Editing a nanobody against beta-hydroxyacyl-ACP dehydratase

The starting design was a 124-residue nanobody (VHH) set against a helix, a strand and nearby loops of beta-hydroxyacyl-ACP dehydratase from Gammaproteobacteria. All structures and binding outcomes described here were computed, and none was measured in an experiment.

Target sequence: MQFSIPRDHPALPGHFPGQPIVPGVLLLERVFAAIAARAPVAGAAGPWRLPQVKFLQPLLPGQVARVELDGGDGGRWRFRVLRGDALLASGEVRA

Starting design: DVQLVESGGGLVQAGGSLRLSCAASGFTVRSYYMYWGRQAPGKGREWVSGIYSGDDSTAYASSVKGRFTISRDNAKNTLYLQMNNLKPEDTALYYCARLAIYYSGGQWIGLEHWGQGTQVTVSS

Predicted complex (target, then binder):
């Protein structure tokens, strides 16, 4: 699933005002949105946990990124956030 | 207390329209990813549409794109789903959901809250 964050997003001026980067929580929001779009009926009642998240490179406003998901069996997902060939973030999501 | 209360469902003929509302309390709808899901009898839950925190970015399932529109009114703290050109296959219990993301206990957490839903029945 591809996405970009607009330059006028309310979170940007407060995060890095002068040369904004997209906060990591917005990348995770896109990861969870992708999982929600694919989740089965018996979705977890409890919180999703992200025990291993790495933020490796920044995403700038207007740059196009995508979420890639693997797994889903037993409520366990691996994710990558990519800009072209660049890995921006990766980790694991568990129910 | 986080609460989500859906309304606006009902019986409608194919081709018709309905607007669903999700009144939120205990949080500000603009600050969270919000989405509509649905569950037809004997089927699994299906994500329908989402709206991202902070802006008006939206996403739709392919089965509803072009017919449904998600929106929110931040002043009324309410999420909407405008459903046009309804089909019998749209018959389902529709519910809204909020996703909260926060850091706690050394890890990131994603927590969903769901409403109880509102029934939409589309007759042929």
């Amino acid at each position: 699933m591809q996405f970009s964050i607009p330059r006028d997003h309310p979170a940007l001026p407060g995060h890095f005002p002068g040369q904004p980067i997209v906060p990591g929580v917005l990348l995770l929001e896109r990861v969870f949105a992708a999982i929600a779009a694919r989740a089965p009926v018996a979705g977890a009642a409890g919180p999703w946990r992200l025990p291993q998240v790495k933020f490796l490179q920044p995403l700038l406003p207007g740059q196009v990124a995508r979420v890639e998901l693997d797994g889903g069996d037993g409520g366990r997902w691996r994710f990558r956030v990519l800009r072209g060939d660049a890995l921006l973030a990766s980790g694991e999501v568990r129910a | 207390d986080v609460q989500l209360v859906e309304s606006g469902g009902g019986l409608v003929q194919a081709g018709g329209s309905l607007r669903l509302s999700c009144a939120a309390s205990g949080f500000t709808v603009r600050s969270y990813y919000m989405y509509w899901g649905r569950q037809a009898p004997g089927k699994g839950r299906e994500w329908v549409s989402g709206i991202y925190s902070g802006d008006d970015s939206t996403a739709y399932a392919s089965s509803v794109k072009g017919r449904f529109t998600i929106s929110r009114d931040n002043a009324k703290n309410t999420l909407y789903l405008q459903m046009n050109n309804l089909k019998p296959e749209d018959t389902a219990l529709y519910y809204c959901a909020r996703l909260a993301i926060y850091y706690s206990g050394g890890q990131w957490i994603g927590l969903e809250h769901w409403g109880q839903g509102t029934q939409v029945t589309v007759s042929s």

Residues are numbered sequentially along each chain, not by an antibody scheme. The binder's Tyr33 in CDR1, Trp47 in the framework, Tyr52 in CDR2, and Leu99 and Ile101 in CDR3 lay along the target helix spanning Val25 to Ala37. CDR2 also reached the target loop around His9, while CDR3 ran beside the target strand from Trp48 to Leu50. Each mutant was made from, and compared with, the best design so far, called the reference.

The first edit, S57Y, replaced a CDR2 serine that only grazed the target's Arg30. The mutant was predicted to lose affinity. Tyr57 made only a glancing contact with the target's Gln2, so the ring probably added bulk without finding a useful partner.

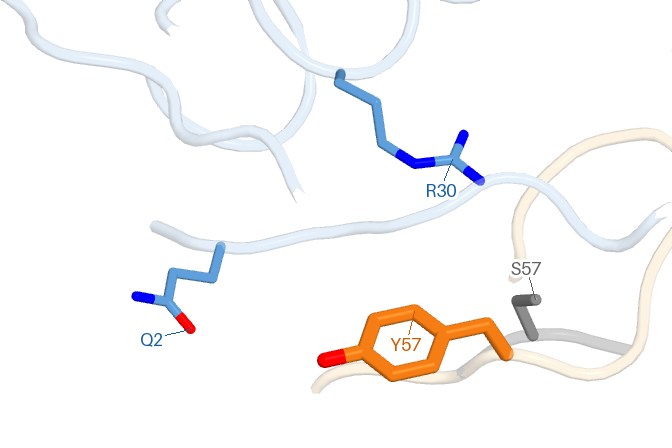
S57Y is shown with the old side chain in gray, the new one in orange, and target residues Gln2 and Arg30 in blue. Here and below, any dashes link polar atoms that lie close in one sampled model; the description keeps to bonds found in a majority of the models.

G110N changed a CDR3 glycine whose backbone hydrogen-bonded to that of the target's Trp48. With this edit introduced, predicted affinity fell sharply. The binder could no longer be placed reliably. Glycine fits tight spaces and adopts backbone angles that other residues resist, and either property may have mattered here.

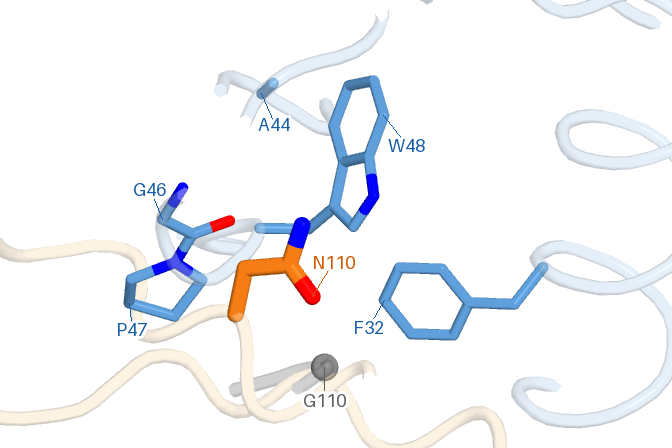
G110N is laid onto the reference pose beside target residues Phe32, Pro47 and Trp48.

S53P altered a CDR2 serine that hydrogen-bonded to the target's His9 and Glu29 through its backbone, and to Glu29 through its side chain. The calculations estimated that the edit greatly diminished binding. Pro53 kept the bond to His9 but merely rested against Glu29, and the binder's Tyr33 and Tyr52 lost their packing on that glutamate. Proline has neither a backbone NH nor a hydroxyl, which likely left Glu29 short of hydrogen-bond donors.

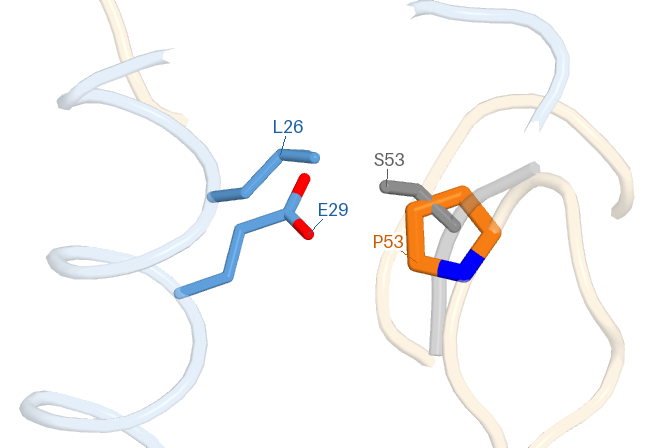
S53P is shown with target residues Leu26 and Glu29.

S53W put tryptophan in place of the same serine, the partner of the target's His9 and Glu29. Compared with the reference, it produced far looser predicted binding. No dependable pose emerged. Together with the proline result, this suggested that the site suited a small hydrogen-bond donor.

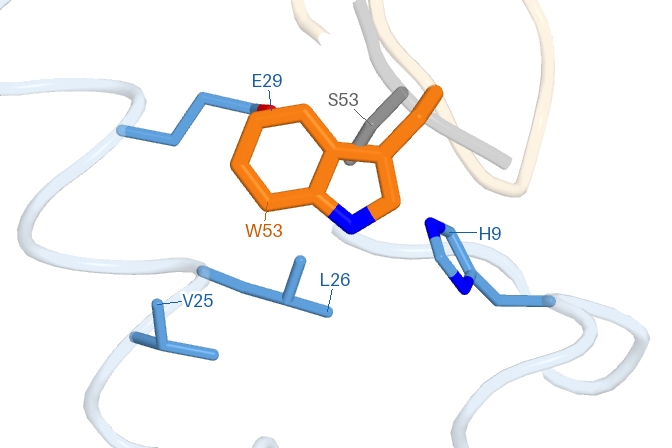
S53W is laid onto the reference pose among target residues His9, Val25, Leu26 and Glu29.

S57Q returned to the serine at the edge of the target's Arg30. This mutant was predicted to gain affinity, and it became the reference. Gln57 hydrogen-bonded to Arg30 and to the backbone of the target's Ser4. Its flexible, amide-tipped side chain apparently reached partners that serine was too short for and the rigid tyrosine ring had missed.

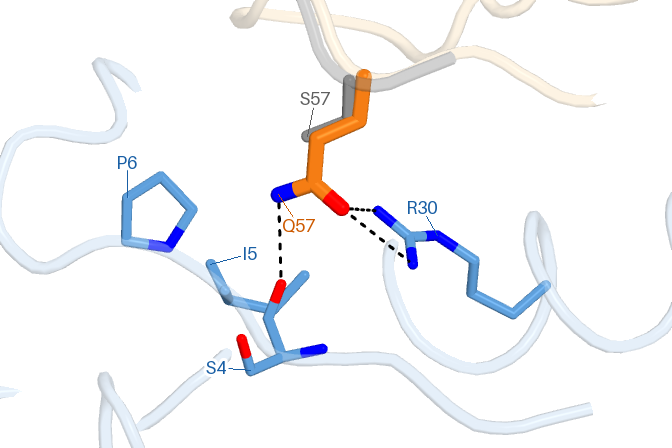
S57Q is shown with target residues Ser4, Ile5, Pro6 and Arg30.

G110V placed a branched, nonpolar side chain on the glycine paired with the backbone of the target's Trp48. With valine present, computed affinity dropped steeply. The mutant had no trustworthy pose. Since valine fared like asparagine, the difficulty probably lay in size or backbone shape more than in polarity.

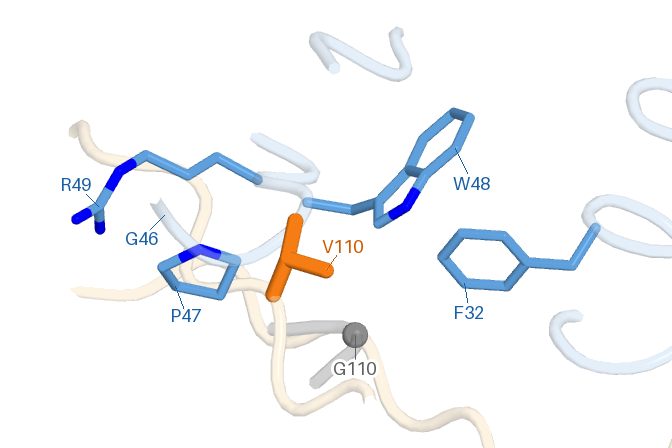
G110V is overlaid on the reference pose near target residues Phe32, Pro47, Trp48 and Arg49.

Y52Q exchanged the CDR2 tyrosine that lay against Glu29, Arg30 and Ala33 of the target helix. The edit was estimated to weaken binding severely. Its contacts could not be assigned with confidence, but a slender polar chain was probably a poor substitute for a flat ring spanning a turn of helix.

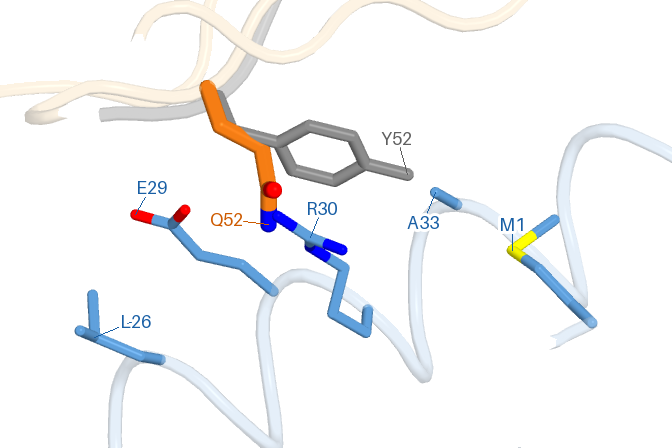
Y52Q is laid onto the reference pose beside target residues Glu29, Arg30 and Ala33.

Q107E gave a negative charge to a CDR3 position where glutamine rested against the target's Arg49. Predicted binding was roughly equivalent to that of the reference, and the edit was not kept. Glu107 retained the packing and formed a salt bridge with Arg49. Elsewhere, the binder's Trp114 gained contact with the target's Gly43, while the binder's Arg45 lost a backbone hydrogen bond with the target's Val41. These changes may have offset one another.

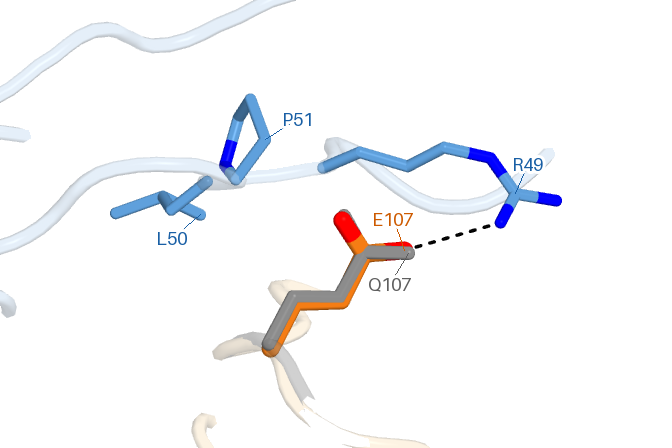
Q107E is shown with target residues Arg49, Leu50 and Pro51.

I101T changed the CDR3 isoleucine nestled among the target's Val25, Leu28, Glu29 and Phe32. The mutant was predicted to lose much of its affinity. The binder shifted, and Thr101 made a backbone-to-backbone hydrogen bond with the target's Phe55. The binder's Arg45, Tyr52 and Trp108 lost their respective contacts with the target's Val41, Glu29 and Val53. The smaller, more polar threonine probably could not hold the mostly hydrophobic patch on the helix.

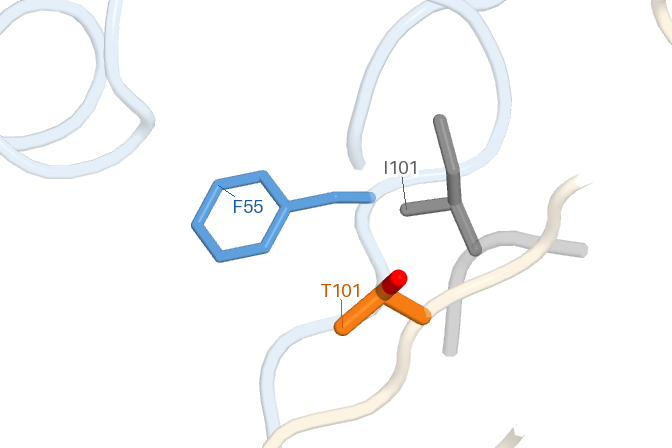
I101T is shown near the target's Phe55, with the reference binder laid onto the mutant's pose.

G110Y introduced an aromatic ring at the glycine hydrogen-bonded to the target's Trp48. Modelled affinity fell a long way. The binder took up a different pose, with Tyr110 against the target's His15 and Phe16, suggesting that the original arrangement could not accommodate the ring.

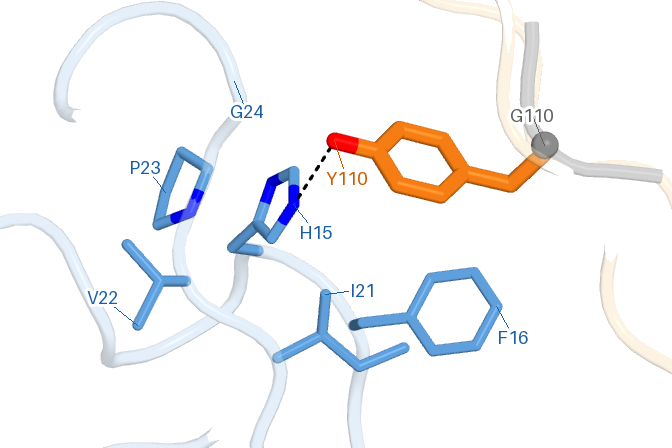
G110Y is shown near target residues His15 and Phe16, with the reference binder laid onto the mutant's pose.

Y52F removed only the hydroxyl from the tyrosine covering the target's Glu29, Arg30 and Ala33. The calculations indicated that this boosted binding, and the reference now carried Y52F/S57Q. Phe52 touched the same residues, so the contacts alone did not explain the gain. Possibly the ring supplied the useful packing, while the hydroxyl had been costly to withdraw from water.

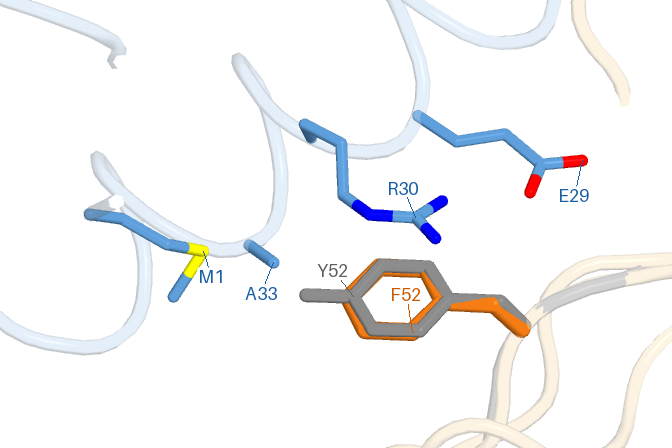
Y52F is shown with target residues Met1, Glu29, Arg30 and Ala33.

Y33W enlarged the CDR1 aromatic residue that leaned on the target's Glu29. Set against the reference, it gave about the same predicted binding and was not carried forward. Trp33 reached the target's Phe32 and Ala33 as well as Glu29. Why the broader contact brought no clear benefit was not evident.

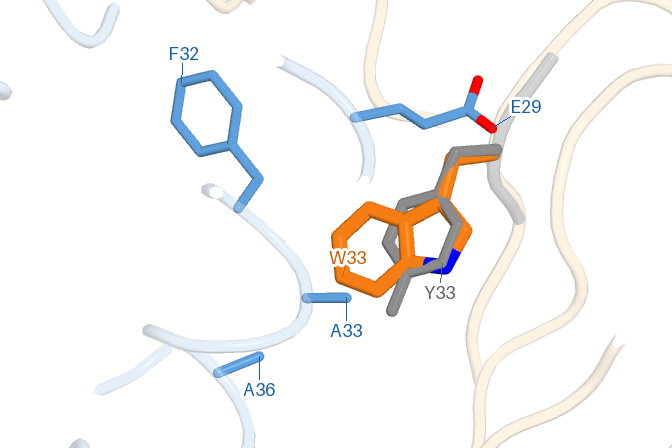
Y33W is shown with target residues Glu29, Phe32, Ala33 and Ala36.

Q107E was then made in the Y52F/S57Q reference, again replacing the glutamine beside the target's Arg49. This mutant was predicted to gain affinity, and it became the reference. Glu107 packed against Arg49 and formed the salt bridge as before, this time with no contact lost elsewhere. That difference may have let the charge pairing pay off, although the salt bridge alone could not explain the two outcomes.

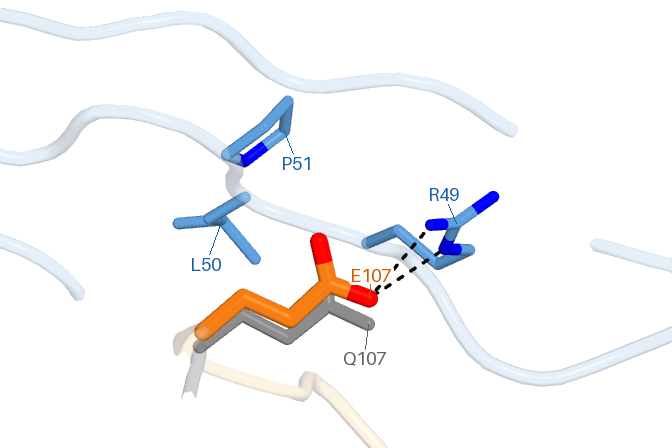
Q107E is drawn beside target residues Arg49, Leu50 and Pro51.

G110D put an acidic side chain on the glycine that paired with the target's Trp48. With aspartate introduced, predicted affinity plunged. No reliable placement was found. Amide, branched, aromatic and acidic replacements had now all fared badly, which pointed to a need for glycine itself.

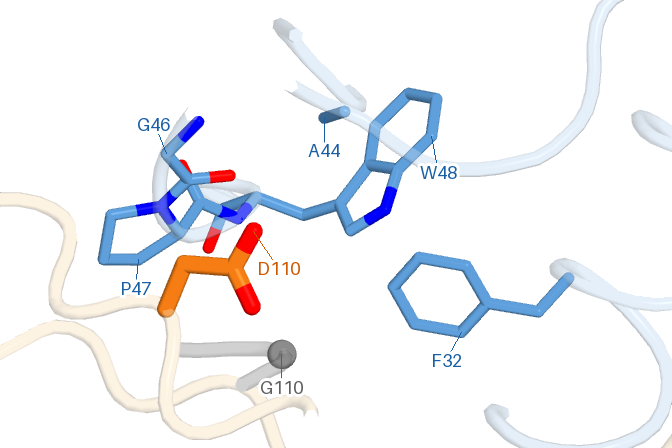
G110D is laid onto the reference pose near target residues Phe32, Gly46, Pro47 and Trp48.

F52D swapped the ring lying on the target's Glu29, Arg30 and Ala33 for a short acidic side chain. The edit was estimated to diminish binding greatly. The pose became uncertain. Although aspartate could in principle pair with Arg30, it gave up the aromatic surface and may also have been repelled by Glu29.

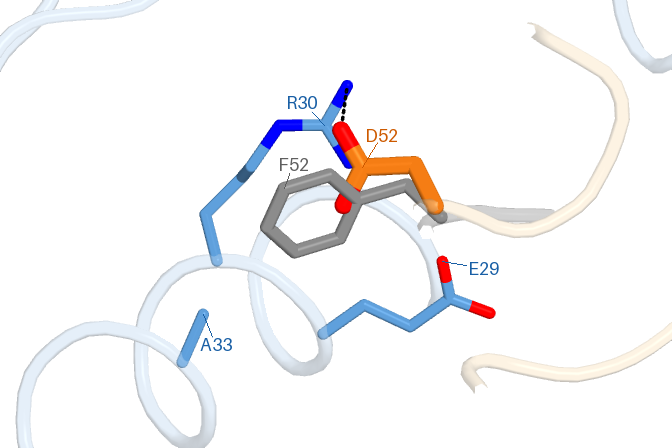
F52D is shown with target residues Glu29, Arg30 and Ala33.

F52L replaced that same ring on the target helix with an aliphatic side chain. Relative to the reference, it produced much looser computed binding. Leu52 packed only against the target's Arg30. The binder's Tyr33 and Ser53 gained hydrogen bonds to the target's Glu29 and His9, respectively. However, the binder's Gln57 lost its bond to Arg30, and its Asp55 and Glu112 stopped packing on the target's His9 and Trp48. Hydrophobicity alone seemed insufficient without the breadth of a ring.

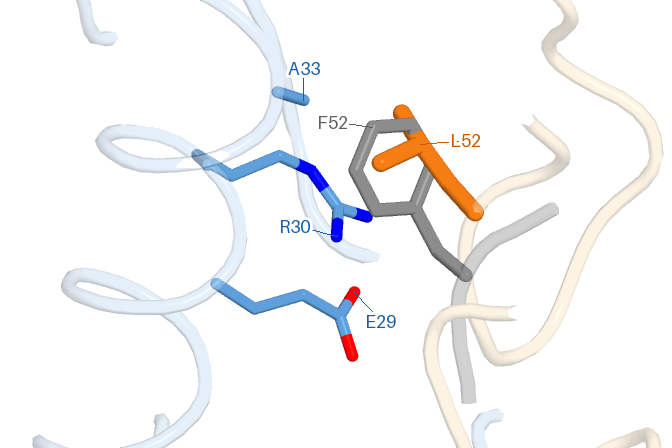
F52L is drawn beside target residues Glu29, Arg30 and Ala33.

G54A added a methyl group to a CDR2 glycine that lightly brushed the target's His9 and Pro10. The mutant was predicted to lose affinity. Ala54 packed against Pro10, and the binder's Asp55 gained a salt bridge with the target's Arg30, so the contacts did not account for the loss. Alanine may have strained a loop shape that glycine adopted easily.

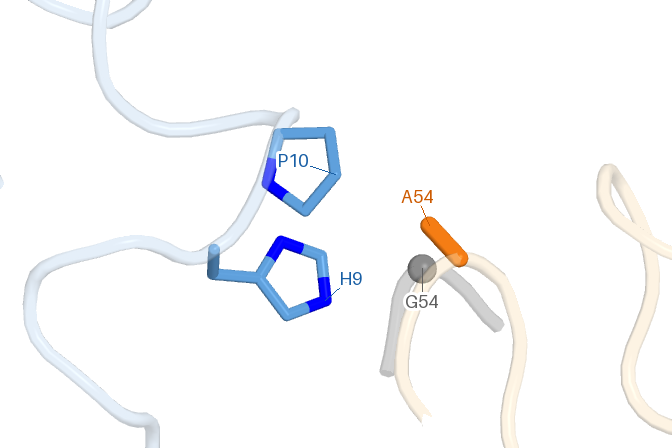
G54A is shown with target residues His9 and Pro10.

I101R brought a long, positively charged side chain to the isoleucine's site among the target's Val25, Leu28, Glu29 and Phe32. With this edit, modelled affinity fell sharply. Arg101 formed a salt bridge with Glu29 and a hydrogen bond to the Val25 backbone, and it kept the packing except on Leu28. Other binder residues gained contacts, but Trp108 lost the target's Phe55, and Glu112 lost its hydrogen bond to the target's Trp48. The new interactions probably did not repay the cost of placing a charge in a largely nonpolar patch.

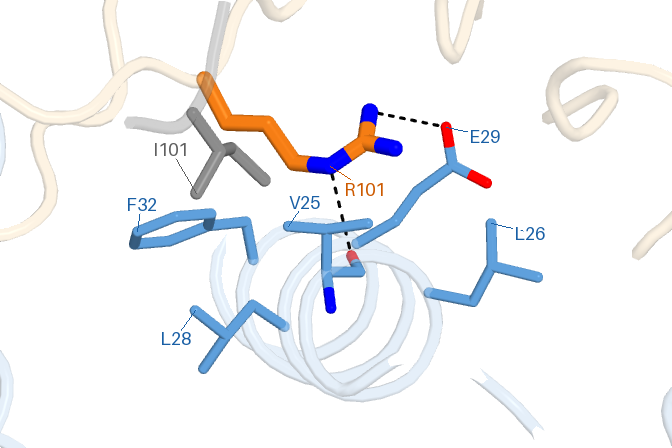
I101R is shown with target residues Val25, Leu28, Glu29 and Phe32.

W108D replaced the CDR3 tryptophan that covered the target's Leu28, Leu50, Val53 and Phe55 and paired with the Leu50 backbone. The calculations estimated a large loss of binding. Asp108 kept the backbone bond and touched both leucines but no longer reached Val53 or Phe55, and the binder's Leu111 lost contact with the target's Pro47. Backbone pairing apparently could not compensate for a small, charged residue on this broad hydrophobic surface.

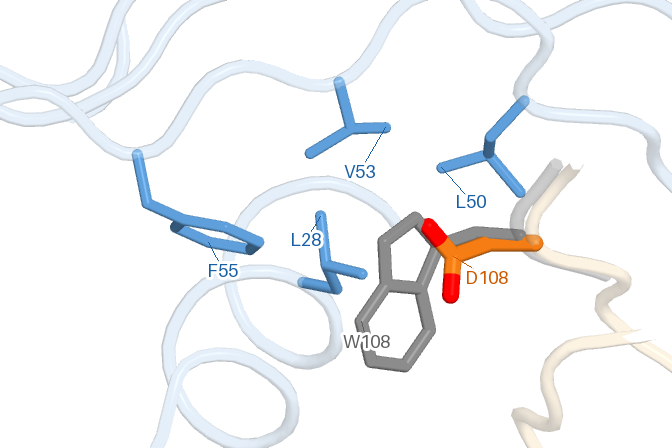
W108D is shown with target residues Leu28, Leu50, Val53 and Phe55.

The best design overall carried Y52F/S57Q/Q107E. It was predicted to bind far better than the starting design, and its interface was modelled with confidence.

Final design: DVQLVESGGGLVQAGGSLRLSCAASGFTVRSYYMYWGRQAPGKGREWVSGIFSGDDQTAYASSVKGRFTISRDNAKNTLYLQMNNLKPEDTALYYCARLAIYYSGGEWIGLEHWGQGTQVTVSS

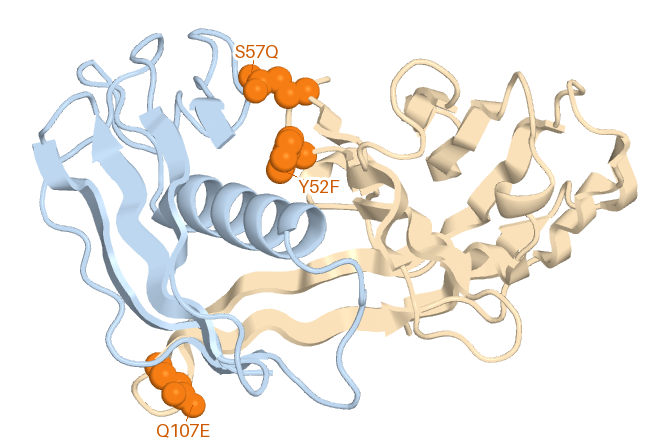
The whole final complex is shown with the target in pale blue, the binder in pale orange, and the side chains changed by Y52F/S57Q/Q107E as orange spheres.

Against this target, the predictions favored a binder whose CDR3 combined hydrophobic packing with backbone pairing. Ile101 and Trp108 covered the nonpolar surface around the target's Leu28, while the backbones of Trp108 and Gly110 bonded to the target strand. In CDR2, they favored an aromatic ring at position 52, with phenylalanine ahead of tyrosine, a small hydrogen-bonding serine at 53 facing the target's Glu29, and glutamine at 57 to reach the target's Ser4 and Arg30. Glutamate at binder position 107 complemented the target's Arg49, though its predicted benefit appeared only once Phe52 was present. Binder position 33 accepted either tyrosine or tryptophan.

The predictions argued against replacing the binder's Gly110 or, less strongly, Gly54. They also disfavored a nonaromatic residue at 52, proline or tryptophan at 53, tyrosine at 57, and polar or charged residues at 101 and 108, even where such a residue made new hydrogen bonds or a salt bridge.